Side-chain preferences of a minibinder against a KTSC domain-containing protein

The surface that the binder covers is made largely of loops, with exposed nonpolar groups set among many acidic side chains. It belongs to a KTSC domain-containing protein from unclassified Caudoviricetes, and the binder is a helical minibinder of 65 residues. All structures and outcomes described here are computed predictions, plausible but not verified by measurement.

Target sequence: MTTTENAPATTTELDELKAGLEDGHEVWSAGDEIELDSGNVYKCVSHKQVDSRRWVSIHYVIMESPTGRFYRYVEEQPLTEYQEASGIDVSTLREVFAKEKTIRVWVER

Starting binder sequence: QSPKYYYRKIKTAIMFGIIDPKKLSIEEIKEKLRERNLKLDPGGNQEIFEKILERIMKILEKKLQ

In the starting design, binder helices 1 and 3 surround target W28 with Y7, K11, I14, I56, I59, L60 and K63. Binder R55 engages the target from D23 to H25, while binder F16 lies along the target stretch from P78 to E81. Each mutant is made from, and compared with, the best design so far, called the incumbent.

1. Taken together, R to V at position 8 and F to H at position 16 are predicted to disfavor binding. In the incumbent, binder R8 only grazes target A85, whereas F16 rests against target P78, L79, T80 and E81. The mutant cannot be placed on the target with confidence. A smaller, more polar ring may cover that stretch less well, but the effects of the two changes cannot be separated.

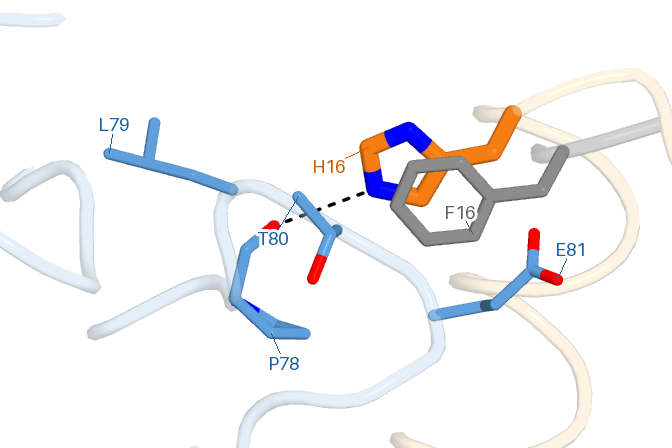
F to H at position 16 beside target P78 to E81, with the old side chain in gray, the new one in orange and target residues in blue. These views use one predicted model apiece and draw its polar contacts as dashes; only those that persist from model to model count as bonds in the text.

2. T to V at position 12 gives a binder predicted to be better than the incumbent. Both side chains reach from helix 1 to touch target E81. Valine keeps the branched shape of threonine but replaces its hydroxyl with a methyl group, which probably suits packing against the nonpolar part of the glutamate. The change is carried forward.

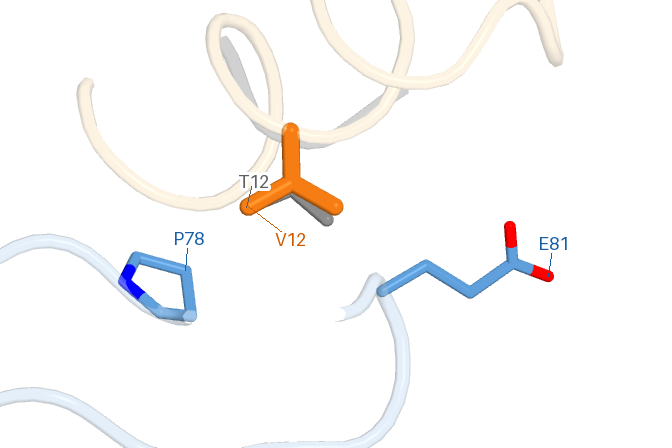
T to V at position 12, with target P78 and E81.

3. M to K at position 15 counts as a predicted loss for binding. The methionine, in helix 1, brushes target Q77, while the lysine hydrogen-bonds to Q77 and to the backbone of target P78. Elsewhere, binder R55 loses its hydrogen bond to the backbone of target G24. In this background, the new bonds may not repay that loss and the cost of drawing a charged group out of water.

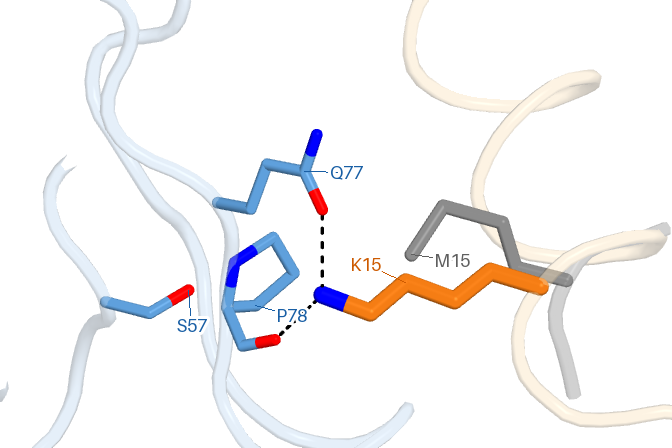
M to K at position 15, with target S57, Q77 and P78.

4. In combination, R to S at position 55 and I to H at position 59 are predicted to disfavor binding strongly. Both lie in helix 3. Binder R55 forms a salt bridge with target D23 and hydrogen-bonds to H25 and to the backbone of D23 and G24, whereas I59 only skims target E26, W28 and D32. No reliable complex emerges for the mutant. A short, uncharged serine is unlikely to sustain the arginine's network, though the histidine may also contribute.

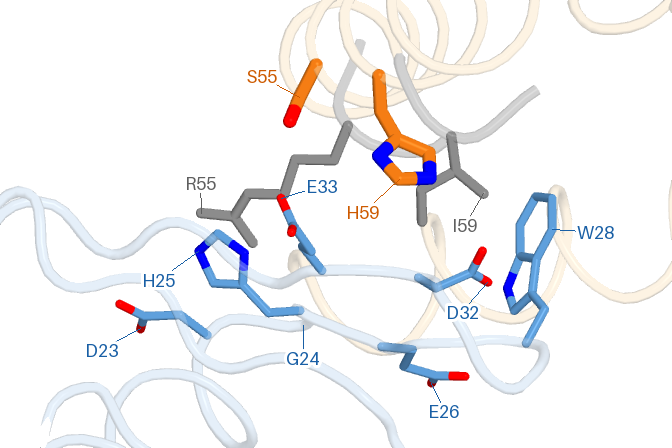
R to S at position 55 and I to H at position 59, with target D23 to E26, W28, D32 and E33.

5. F to W at position 16 is expected to make a poorer binder than the incumbent. The tryptophan retains contact with target L79, T80 and E81 but gives up P78. Binder I18 also parts from target E81, and R55 loses its bond to the backbone of target G24. The larger ring seems to fit this stretch less well, suggesting that aromatic character alone is insufficient.

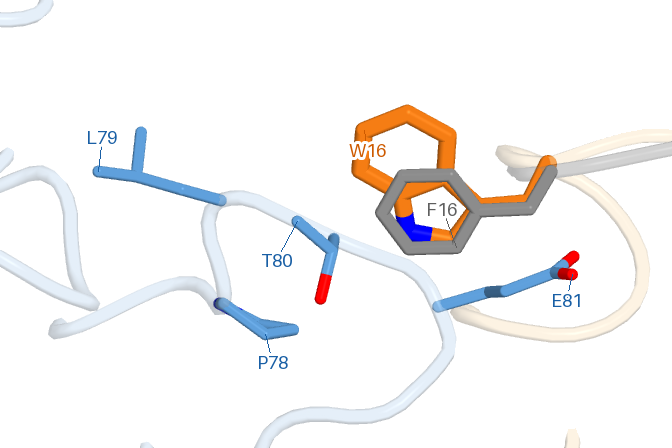
F to W at position 16, with target P78 to E81.

6. I to E at position 18 is a predicted setback for binding. The isoleucine sits in a binder loop and leans on target E81, but the glutamate finds no lasting contact. The bond from binder R55 to target G24 again disappears. A likely reading is that the change removes useful packing and brings like charges together.

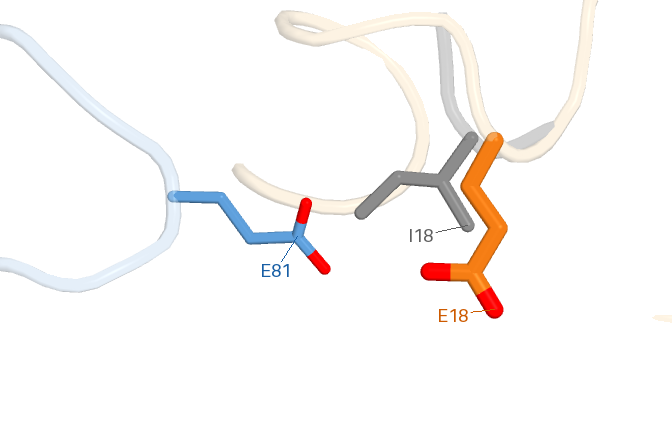
I to E at position 18, with target E81.

7. On its own, G to E at position 43 is predicted to favor binding. Neither residue at this loop position makes a persistent contact with the target, and the salt bridge between binder K62 and target E33 is lost, so the contacts do not explain the gain. Replacing a flexible glycine may steady the binder's loop. E43 joins V12 in the incumbent.

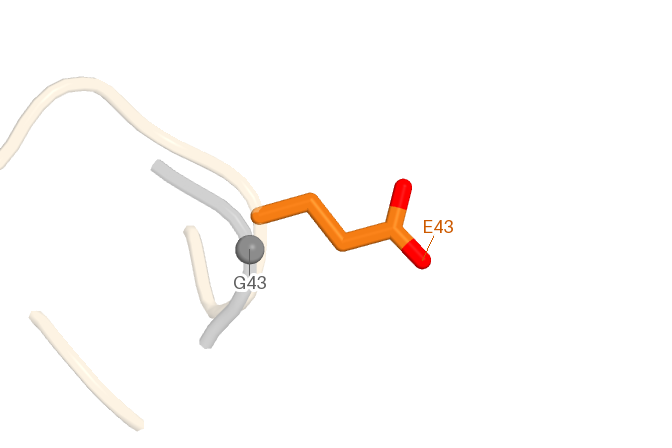
G to E at position 43, with no target residue near enough to be drawn.

8. F to N at position 16 with K to S at position 63 yields a binder predicted to be far poorer than the incumbent. The first change removes the ring that covers target P78 to E81. The second removes a helix 3 lysine that lies against target W28, hydrogen-bonds to S29 and pairs with D32. The mutant's placement is uncertain. Short polar side chains probably cannot fill these roles, although neither change can be blamed alone.

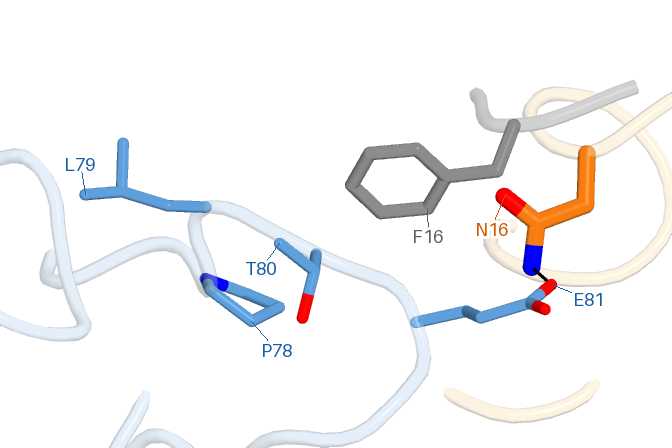
F to N at position 16, with target P78 to E81.

9. F to Q at position 16 with K to M at position 63 amounts to a large predicted loss for binding. Again, no dependable bound arrangement is found. These replacements are longer than the previous pair, but glutamine offers no ring to target P78 to E81, and methionine has no charge to pair with target D32. Length alone apparently does not restore the interface, and each change's share remains unresolved.

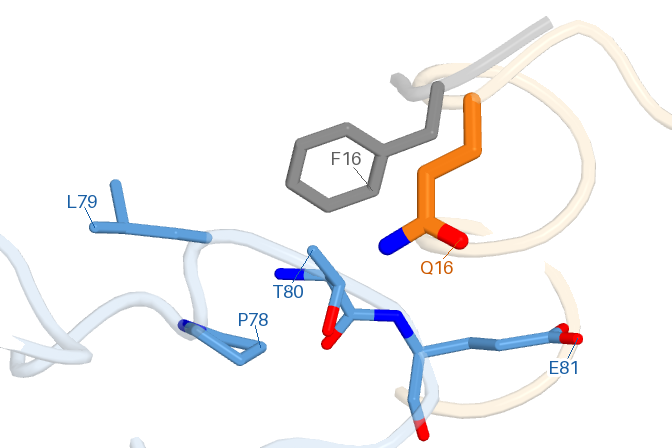
F to Q at position 16, with target P78 to E81.

10. By itself, Q to E at position 46 is computed to favor binding. This residue begins helix 3 and has no stable target contact in either form. Elsewhere, binder K4 gains packing against target L21 and V90, V12 shifts from target E81 to P78, and K51 loses its salt bridge to target D23. Negative charge often stabilizes the amino-terminal end of a helix, so the benefit may be indirect. The change is retained.

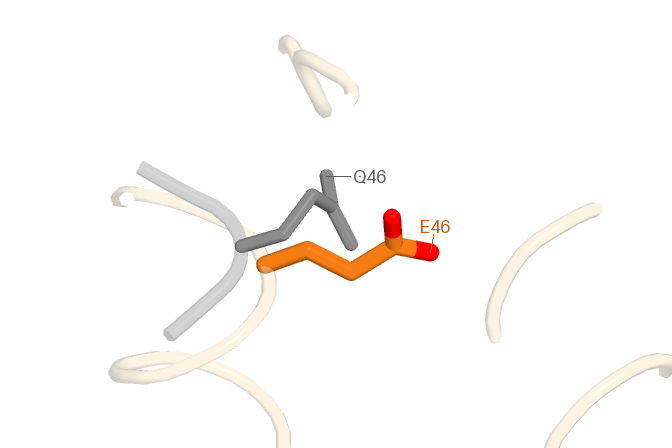
Q to E at position 46, with no target residue near enough to be drawn.

11. M to K at position 15, made in this newer background, gives a binder predicted to be far poorer than the incumbent. The methionine now sits against target Q77, and the lysine again hydrogen-bonds to Q77 and the P78 backbone. Binder V12 regains target E81 and K51 regains target D23, but K4 loses its packing against target L21, E22 and V90. The lysine may form its bonds at the expense of how the other end of helix 1 is seated.

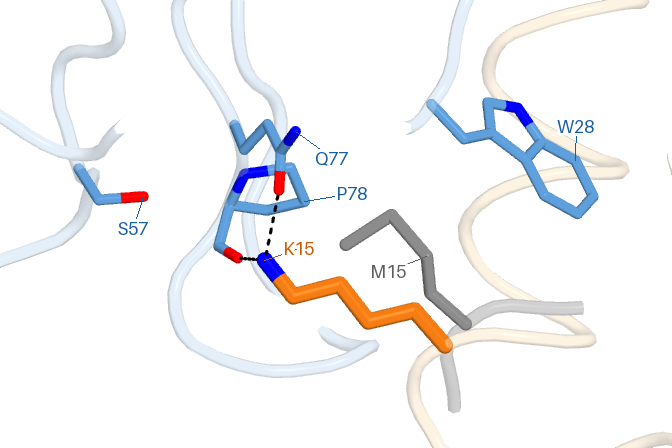
M to K at position 15, with target W28, S57, Q77 and P78.

12. K to F at position 22 with N to D at position 45 counts as a predicted gain for binding. Both are loop positions without sustained target contact before or after, and the contact gained is between binder K4 and target I88. Aspartate just ahead of helix 3 could cap that helix, but this is conjecture, and neither change can be credited separately. Both are carried forward.

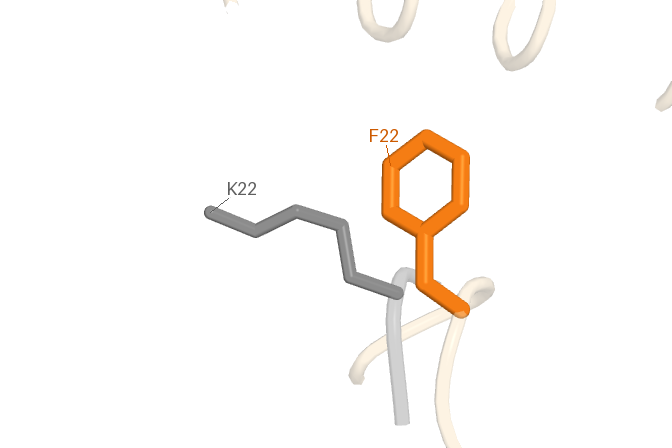
K to F at position 22, with no target residue near enough to be drawn.

13. Applied alone to the updated incumbent, M to K at position 15 is predicted to be roughly neutral for binding. Packing against target Q77 is once more exchanged for hydrogen bonds to Q77 and the P78 backbone, while binder K4 loses only its packing against target I88. The lysine makes the same bonds in every background, so its varying cost probably reflects how the rest of the interface adjusts. The incumbent keeps M15.

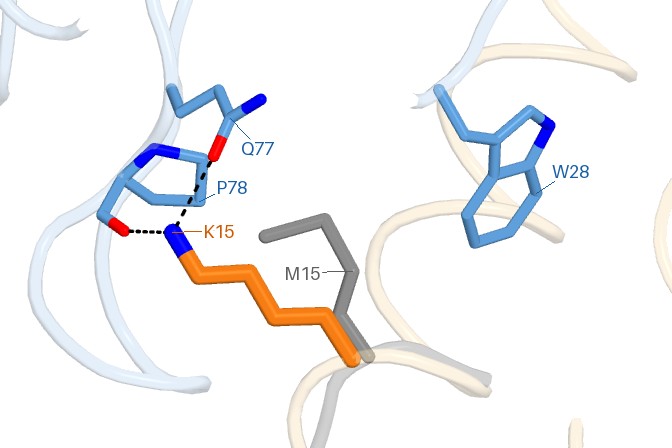
M to K at position 15, with target W28, Q77 and P78.

14. Y to W at position 7 is expected to give a poorer binder than the incumbent. The helix 1 tyrosine nestles against target G24, E26 and W28, hydrogen-bonding to W28 and the E26 backbone. The tryptophan bonds to E26 and touches E26 and V27, but leaves G24 and W28. Binder K11 loses its salt bridge to target E26 and its bond to the V27 backbone, and target W28 exchanges contact with binder I59 for K63. The bulkier ring seems to disturb a closely fitted network.

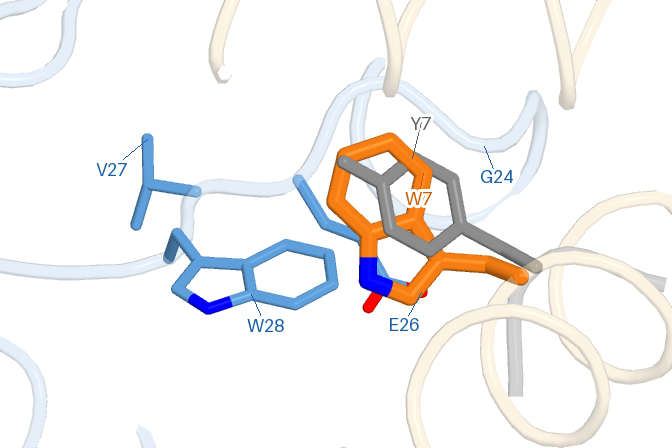
Y to W at position 7, with target G24, E26, V27 and W28.

15. I to G at position 52 is a severe predicted setback for binding. The isoleucine projects from helix 3 onto target G24, a contact that glycine does not maintain. Binder P3 loses target D23 and K4 loses target E22 and V90, although K62 recovers its salt bridge to target E33. Removing the side chain probably leaves a gap over the target backbone and may also loosen the helix.

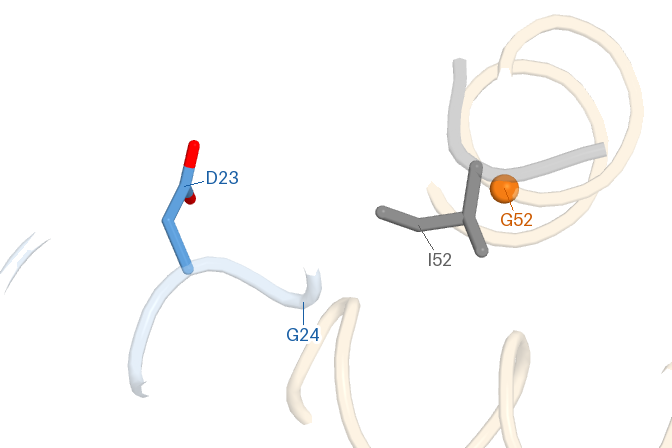
I to G at position 52, with target D23 and G24.

16. Taken on its own, P to F at position 3 is predicted to disfavor binding strongly. The proline, early in helix 1, rests on target D23, whereas the phenylalanine lies on G24. Binder Y7 loses its own contact with target G24, and K4 loses packing against target I88 and V90. Contacts regained between binder V12 and target E81, and between binder K62 and target E33, evidently do not compensate. The large ring may wedge this end of the helix out of position.

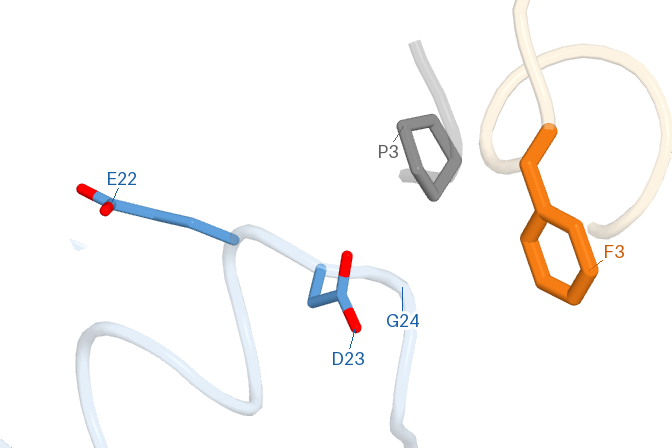
P to F at position 3, with target E22, D23 and G24.

The best design overall is mutant 12, which is predicted to bind far better than the starting design and has a confidently modelled interface. It carries T to V at position 12, K to F at position 22, G to E at position 43, N to D at position 45 and Q to E at position 46.

Final binder sequence: QSPKYYYRKIKVAIMFGIIDPFKLSIEEIKEKLRERNLKLDPEGDEEIFEKILERIMKILEKKLQ

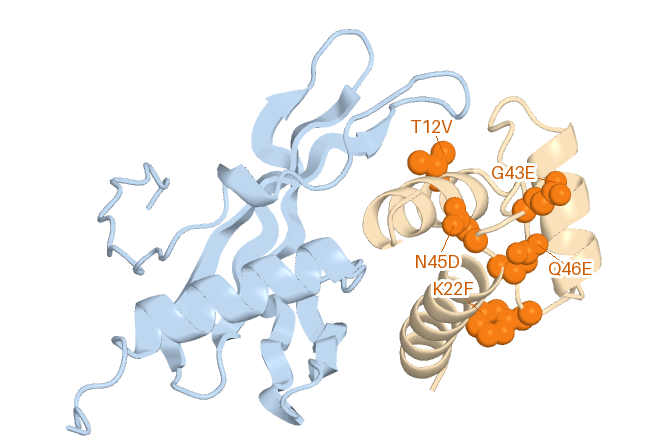
The whole final complex, with the target in pale blue, the binder in pale orange and side chains that differ from the start as orange spheres.

The predictions favor a binder that encloses target W28 and meets the surrounding acids with basic side chains. In the final model, binder Y7, I14, I56, I59 and L60 supply the enclosure. Binder R8 and K9 pair with target E84, K11 with E26 and E75, K51 and R55 with D23, and K63 with D32, although none of these basic residues is changed in isolation. Single changes support a compact proline at position 3, tyrosine at 7, valine at 12, phenylalanine at 16 and isoleucine at 18 and 52. Away from the interface, glutamate at 43 and 46 is favored, as is the pair F22 and D45, possibly through effects on the binder's own structure.

The predictions argue against larger rings at positions 3, 7 and 16, an acid at 18 beside target E81, and glycine at 52. They also disfavor the paired changes that remove F16 or R55. Lysine at 15 is at best neutral despite its added hydrogen bonds, which suggests that a new polar contact is worth little here unless the existing fit is preserved.